# A nanobody at the helical surface of NinG

A tyrosine on one of the helices of NinG, a recombination protein from Pseudomonas, offers a binder both a ring to pack against and a partner for hydrogen bonds. All three CDR loops of the starting nanobody reach it.

The target sequence is: MQGAGPGRTPGDQGVRKEKLKSRADHLKDAEKAVRDYRCNYELSIGSGCISCGQSQEEIRAAQDWTVGGAFDAGHFMGKGARPELRLTPSNIWLQCQACNSGSYMHARKGYTVSQGFRTGLIARIGLEAVEALEADHEPRKYTVEELKAITAEYRAKTRELKKGEAA

The starting nanobody is: QVQLVESGGGLVQAGGSLRLSCAASGITSSLKFMGWYRQAPGKERELVAGIDSAIDIIYYADSVKGRFTISRDNAKNTVYLQMNSLKPEDTAVYYCAAARGRLSPYAYWGQGTQVTVSS

Predicted complex (target, then binder):
């Protein structure tokens, strides 16, 4: 329930507001669902960090995994500059925590984390696919219903992946 | 155990069409890459078309772009290759493959199906 009328008075102290989830909140949920799937899938097939190339074993041996895990998923084309690719699975890849945070860490010799990302991606999907992704400017505007569907879809994919691992 | 069974090969005149099918059975939840490779006599096996369902990318060899279309029915764990405007150069044994990723060192392979295109 909204407050009484459009001109809610500052200092209306006893009234609580209940906020519905915004489209931005649903977008965050969908992004997290896609990122979780991409991370779990790449871990399940033995991929190393896309940016620095270190194996999962090397990363775990070198990092303090008690600080929220050794891995996360990162966007190749940043969501600020390229919001149309924010939920695109081929734009989201496994990174070690250090590379995902943007720090210079054992990135490929002579490269920044961003340059290492592109190099690793070319090795994974080929130059033509990387260039197609970079050139993809098709608008992607999702309704709240579409975002909810994406969230549910990728959560289900992650659950299915984890059933296969347990088996 | 994962098994792949191809069907749909045969003899066809140049300019004709064929549709290959590959049905996967077994536990396939981590096999997000499926595709078709071909091998002509005296040549190395080459990727013709592939689908990576983990990242929603489809690959085609340059020699088949615009003529071949790959598709996948996830409910049936089946991949199809529609081959149109066939040329004698397309003559080969076509193999279905399934793997964790395109560059995985290990893949499951079908037995192969012969495609022969006569002029």
């Amino acid at each position: 329930m909204q407050g009484a009328g459009p001109g809610r008075t500052p200092g209306d102290q006893g009234v609580r507001k209940e906020k519905l989830k915004s489209r931005a909140d649903h977008l965050k949920d969908a992004e997290k669902a896609v990122r979780d799937y991409r991370c779990n899938y790449e871990l399940s097939i033995g991929s190393g960090c896309i940016s620095c190339g270190q194996s999962q074993e090397e990363i775990r041996a070198a990092q303090d995994w008690t600080v929220g895990g050794a891995f996360d998923a990162g966007h190749f084309m940043g969501k600020g500059a390229r919001p149309e690719l924010r939920l695109t699975p081929s734009n989201i890849w496994l990174q070690c925590q250090a590379c995902n945070s943007g720090s210079y860490m054992h990135a490929r010799k002579g490269y920044t984390v961003s340059q290492g990302f592109r190099t690793g991606l070319i090795a994974r999907i080929g130059l033509e696919a990387v260039e197609a992704l970079e050139a993809d400017h098709e608008p992607r505007k999702y309704t709240v219903e579409e975002l909810k569907a994406i969230t549910a879809e990728y959560r289900a994919k992650t659950r299915e992946l984890k059933k296969g691992e347990a088996a | 155990q994962v098994q792949l069974v191809e069907s749909g090969g045969g003899l066809v005149q140049a300019g004709g069409s064929l549709r290959l099918s590959c049905a996967a059975s077994g536990i396939t939840s981590s096999l997000k890459f499926m595709g078709w490779y071909r091998q002509a006599p005296g040549k190395e096996r080459e990727l013709v078309a592939g689908i990576d369902s983990a990242i929603d990318i489809i690959y085609y060899a340059d020699s088949v772009k615009g003529r071949f279309t790959i598709s996948r029915d996830n409910a049936k764990n089946t991949v199809y290759l529609q081959m149109n405007s066939l040329k004698p150069e397309d003559t080969a044994v076509y193999y279905c493959a399934a793997a964790r990723g395109r560059l995985s060192p290990y893949a499951y392979w079908g037995q192969g199906t012969q495609v022969t295109v006569s002029s």

Numbering runs sequentially along each chain, with no antibody scheme. Every structure and effect here comes from comparing computed models, and none is measured.

The tyrosine is target Tyr41, contacted by binder Lys32, Ala54 and Arg100. Nearby, the binder's CDR2 lies against target Arg38, Pro89, Ser90 and Trp93, and framework Lys65 forms a salt bridge with target Glu128. Each design adds one mutation to the incumbent, the best design so far.

## 1. S30R

Binder Ser30, in CDR1, only grazes target Tyr41. With arginine here the design ranks higher and becomes the incumbent. Arg30 makes a backbone hydrogen bond to Tyr41 and packs against target Ser44 and Ile45. Elsewhere, binder Ser29 picks up target Leu161, while binder Lys32 and Ser53 gain backbone hydrogen bonds to target Tyr41 and Lys157. The long side chain probably reaches helix surface that serine cannot, helping to seat the loops.

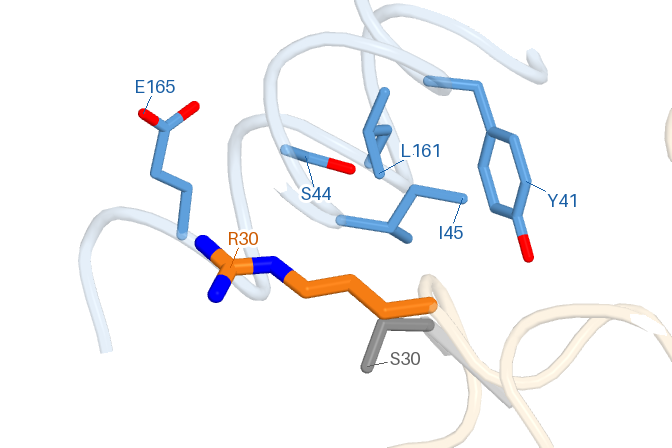
S30R near target Tyr41, Ser44 and Ile45, with the old side chain gray, the new one orange and target residues blue. Here and below, any dashes link polar atoms that lie close in one sampled model; only those that persist from model to model count as bonds in the text.

## 2. I55F

Binder Ile55, in CDR2, packs among target Arg38, Pro89, Ser90 and Trp93. Phenylalanine makes the predicted affinity fall sharply, and the incumbent stays. The model no longer places the nanobody with confidence, so there are no reliable new contacts. The ring is hydrophobic too, which suggests that this pocket is particular about shape.

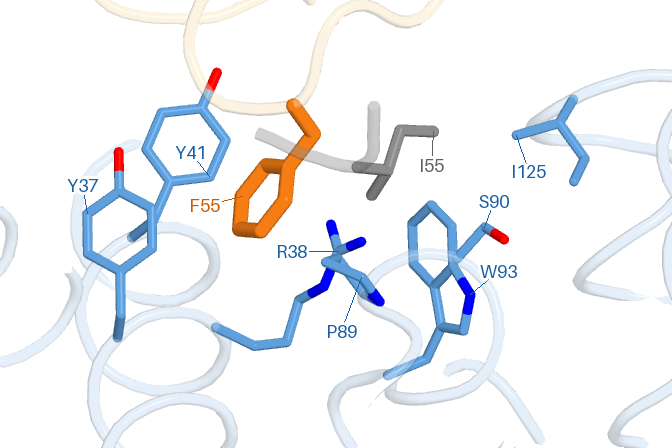
I55F with target Arg38, Pro89, Ser90 and Trp93.

## 3. I27P

In CDR1, binder Ile27 brushes target Gly164 and Ala167 at the end of the chain. The proline design ranks about level with the incumbent and is set aside. Pro27 has no stable contact, and binder Ser29 loses target Leu161. These peripheral contacts appear to contribute little.

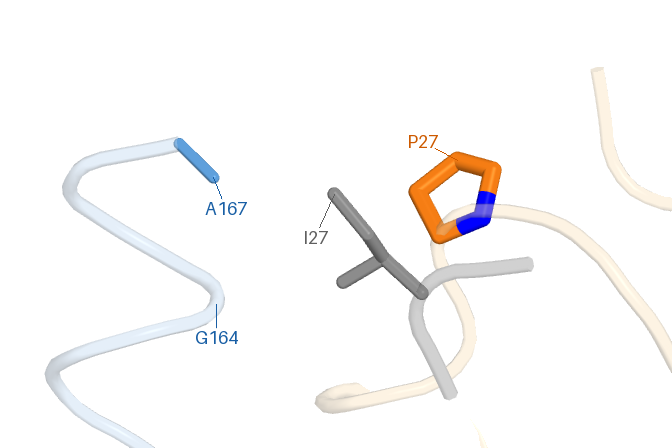
I27P beside target Gly164 and Ala167.

## 4. I57N

Binder Ile57, in CDR2, rests against target Ser90. The change to asparagine is computed to be unfavorable, so isoleucine remains. Asn57 makes only glancing contact with target Ser90, Ile125 and Ala129. Binder Tyr59 loses its hydrogen bond to the Ile125 backbone, and binder Asp56 and Ser29 lose their packing on target Pro89 and Leu161. A polar amide probably suits this partly hydrophobic surface poorly and loosens the neighboring residues.

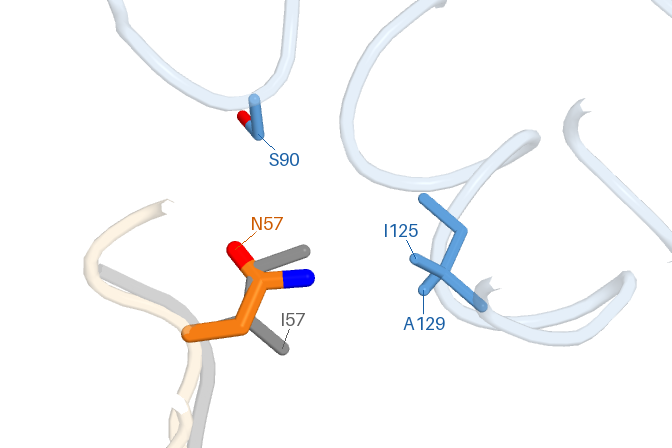
I57N with target Ser90, Ile125 and Ala129.

## 5. L103Y

From CDR3, binder Leu103 just reaches target Ala123 and Arg124. Predicted affinity rises with tyrosine, and this design takes over as incumbent. Tyr103 packs against target Arg124, Ile125 and Gly126, although binder Arg102 gives up a hydrogen bond to the Ile125 backbone. Glycine leaves the main chain exposed at this helix end, and a flat ring can plausibly cover it better than leucine does.

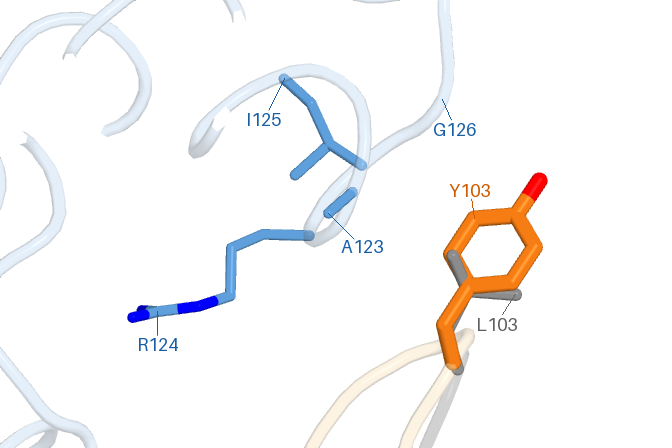
L103Y alongside target Ala123, Arg124, Ile125 and Gly126.

## 6. G101S

Binder Gly101, in CDR3, has no lasting contact with the target. Serine leaves the predicted affinity essentially unchanged and is not adopted. It finds no steady partner either, so the loop seems to accept a small side chain without profiting from it.

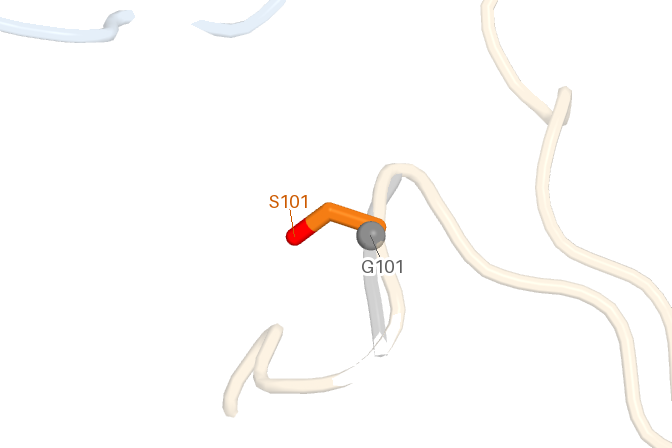
G101S, with no target residue near enough to draw.

## 7. R100P

Binder Arg100, in CDR3, makes a backbone hydrogen bond to target Tyr41, and both packs on target Ile45 and hydrogen bonds to its backbone. The proline design ranks higher and is the new incumbent. Pro100 keeps the Tyr41 bond and the Ile45 packing but drops the bond to Ile45, while binder Asp56 gains a hydrogen bond to target Tyr154. Proline restricts the backbone and may hold CDR3 in a suitable shape, though the contacts alone do not establish the cause.

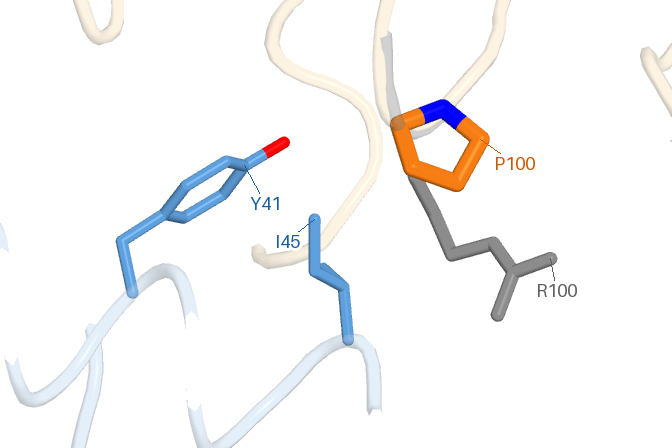
R100P next to target Tyr41 and Ile45.

## 8. S53G

Binder Ser53, in CDR2, makes a backbone hydrogen bond to target Lys157. Glycine is computed to be about neutral, and the incumbent stands. The bond survives, as one might expect of an interaction that needs no serine side chain.

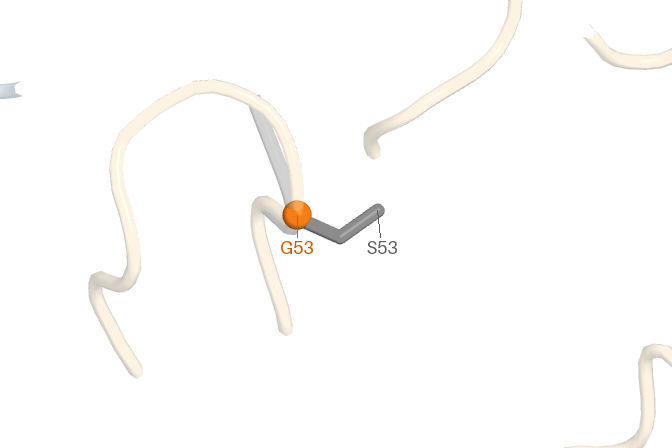
S53G, with no target residue within drawing range.

## 9. I55F

The incumbent now includes Tyr103 and Pro100, and its Ile55 still sits among target Arg38, Pro89, Ser90 and Trp93. On this background the phenylalanine design ranks far lower and is discarded. Once again no dependable binding pose emerges. The gains in CDR3 apparently cannot offset a poor fit in this pocket.

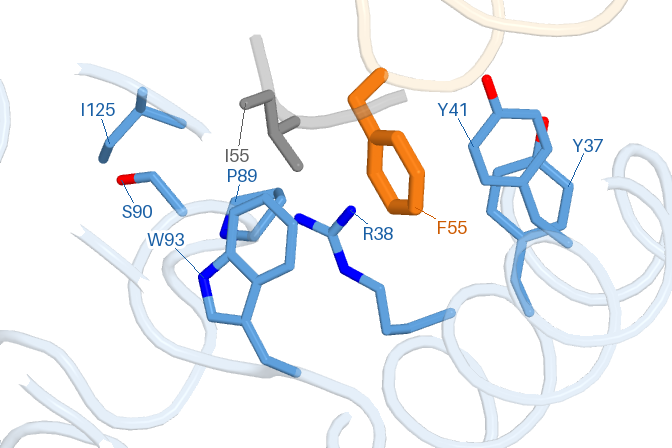
I55F with target Arg38, Pro89, Ser90 and Trp93.

## 10. S29R

In CDR1, binder Ser29 packs against target Leu161. With arginine, the ranking hardly moves, and serine stays. Arg29 packs on target Leu161 and Lys163 and hydrogen bonds to the backbone of Glu160 and Lys163. Bonds at such an edge may gain little over those made with water, particularly when a flexible side chain must be immobilized.

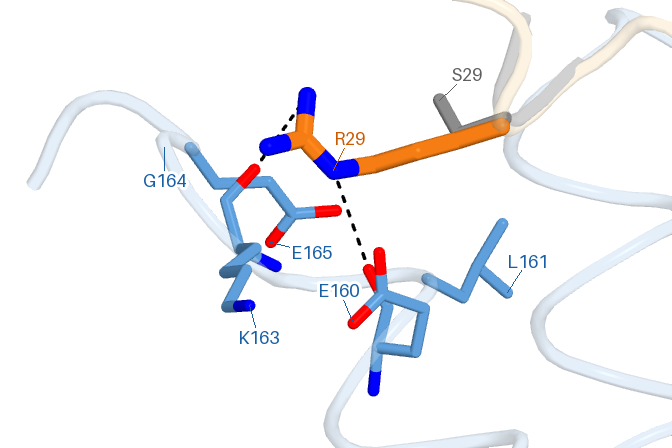
S29R near target Glu160, Leu161 and Lys163.

## 11. S29L

Leucine now replaces the same serine, again opposite target Leu161. Predicted affinity holds roughly steady, so the incumbent is unchanged. Leu29 packs on target Glu160 and Gly164 instead, apparently trading one modest contact patch for another.

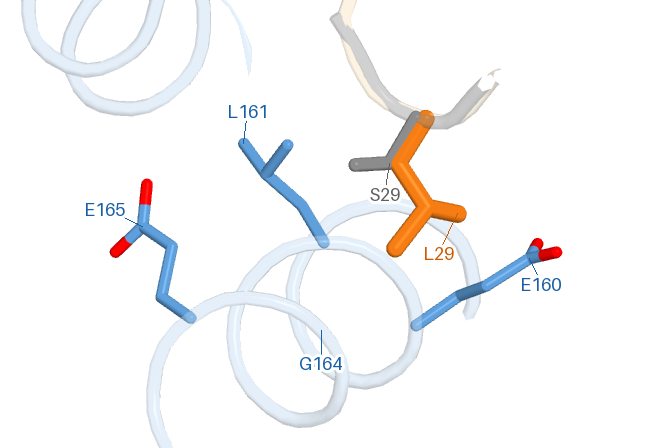
S29L with target Glu160, Leu161 and Gly164.

## 12. I27F

Binder Ile27 has only its light contact with target Gly164 and Ala167. The phenylalanine design ranks much as the incumbent does and is not carried forward. Phe27 packs on Gly164, and binder Tyr103 regains packing on target Arg124. Since neither losing contact with proline nor firming it with phenylalanine matters, this position probably bears little load.

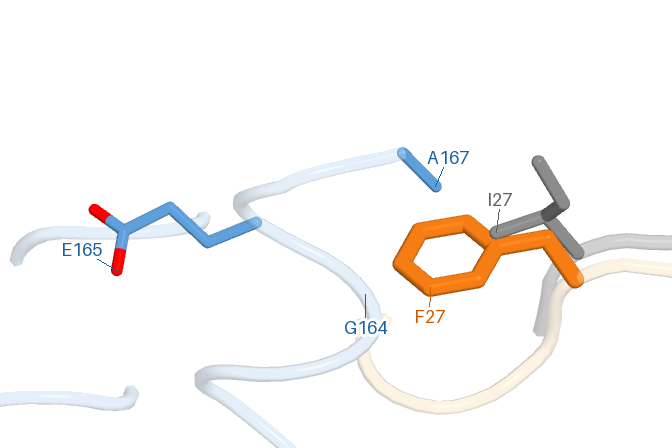
I27F beside target Gly164, Glu165 and Ala167.

## 13. S29F

This design puts an aromatic ring in place of binder Ser29, which touches target Leu161. The computed effect is negligible, and serine is retained. Phe29 spreads across target Leu161, Gly164 and Glu165. Charged, aliphatic and aromatic replacements all fare alike, suggesting that contact with the end of this helix is worth little.

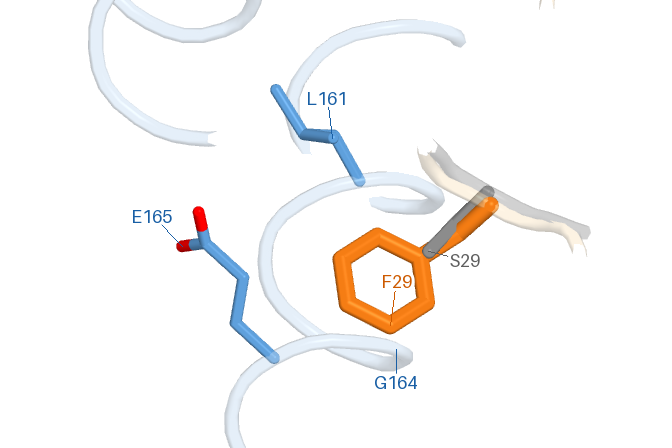
S29F with target Leu161, Gly164 and Glu165.

## 14. D56N

Binder Asp56, in CDR2, packs on target Pro89 and hydrogen bonds to target Tyr154. Asparagine makes no appreciable difference to the ranking, and aspartate stays. Asn56 preserves both interactions, so shape and hydrogen bonding seem to count here more than negative charge.

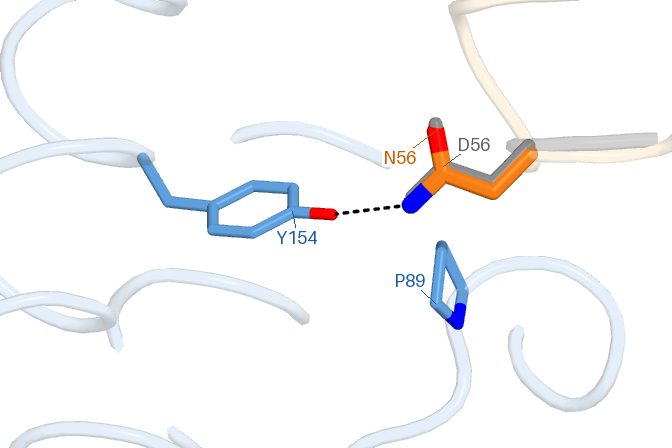
D56N near target Pro89 and Tyr154.

## 15. I55S

Serine replaces binder Ile55 in the pocket lined by target Arg38, Pro89, Ser90 and Trp93. Predicted affinity decreases steeply, and the incumbent holds. The complex cannot be modelled with confidence. A small polar side chain presumably leaves the pocket underfilled, so it fits no better than the bulky ring.

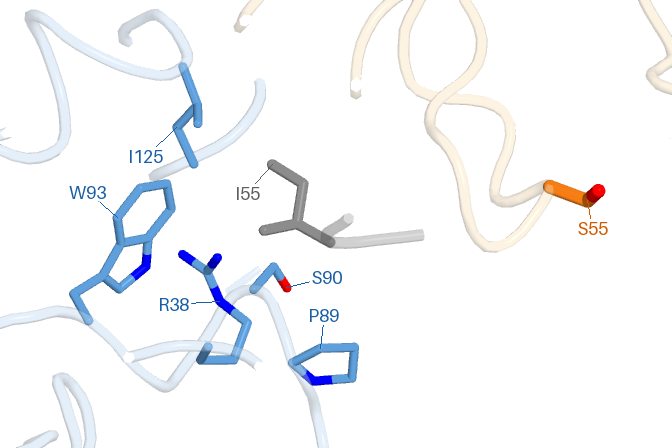
I55S laid onto the earlier design's pose, with target Arg38, Pro89, Ser90 and Trp93.

## 16. I55M

Methionine, hydrophobic and similar in volume to isoleucine, takes binder Ile55's place against target Arg38, Pro89, Ser90 and Trp93. The mutation is computed to be strongly unfavorable and is dropped. Met55 keeps Arg38, Ser90 and Trp93 and reaches target Ile125, as does binder Ile57, but both Met55 and binder Asp56 lose Pro89. Taken with phenylalanine and serine, this suggests that the pocket needs isoleucine's compact, branched shape, which a flexible chain cannot reproduce.

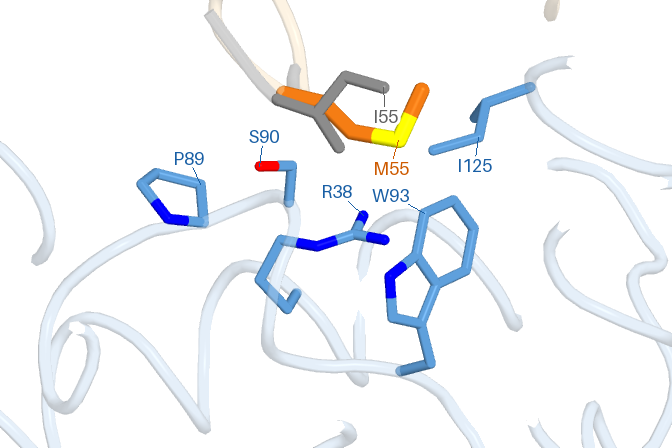
I55M with target Arg38, Pro89, Ser90, Trp93 and Ile125.

## The best design and what NinG asks of a binder

The best design carries S30R, L103Y and R100P. It ranks far higher than the start, and its interface is predicted with confidence.

Its sequence is: QVQLVESGGGLVQAGGSLRLSCAASGITSRLKFMGWYRQAPGKERELVAGIDSAIDIIYYADSVKGRFTISRDNAKNTVYLQMNSLKPEDTAVYYCAAAPGRYSPYAYWGQGTQVTVSS

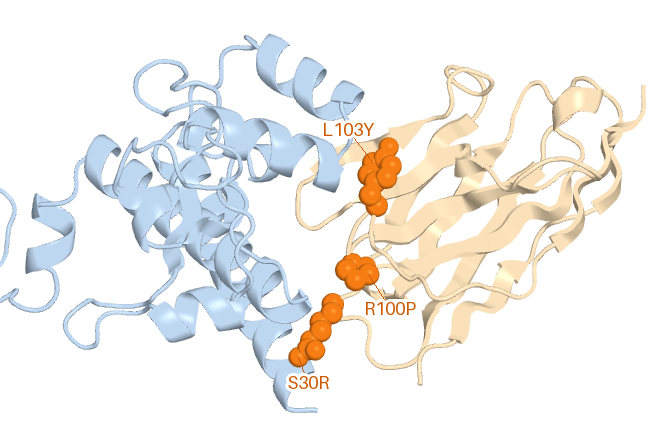
The final complex, with the target pale blue, the binder pale orange and the side chains that differ from the start as orange spheres.

The predictions favor a binder anchored in CDR2, with isoleucine at position 55 filling the pocket of target Arg38, Pro89, Ser90 and Trp93. Beside it, position 57 does better with hydrophobic isoleucine than with asparagine, and either aspartate or asparagine at 56 can hydrogen bond to target Tyr154.

Around target Tyr41 and Ile45, they favor packing combined with backbone hydrogen bonds, supplied by a long arginine at binder position 30, the original Lys32 and a rigid proline at 100. An aromatic tyrosine at 103 is preferred for covering target Ile125 and Gly126.

Binder positions 27, 29, 53 and 101 tolerate the mutations tried, and extra contacts near the target's C-terminus bring no predicted benefit. The changes to avoid are a polar amide at 57 and, above all, a ring, a small polar group or a flexible chain in place of Ile55.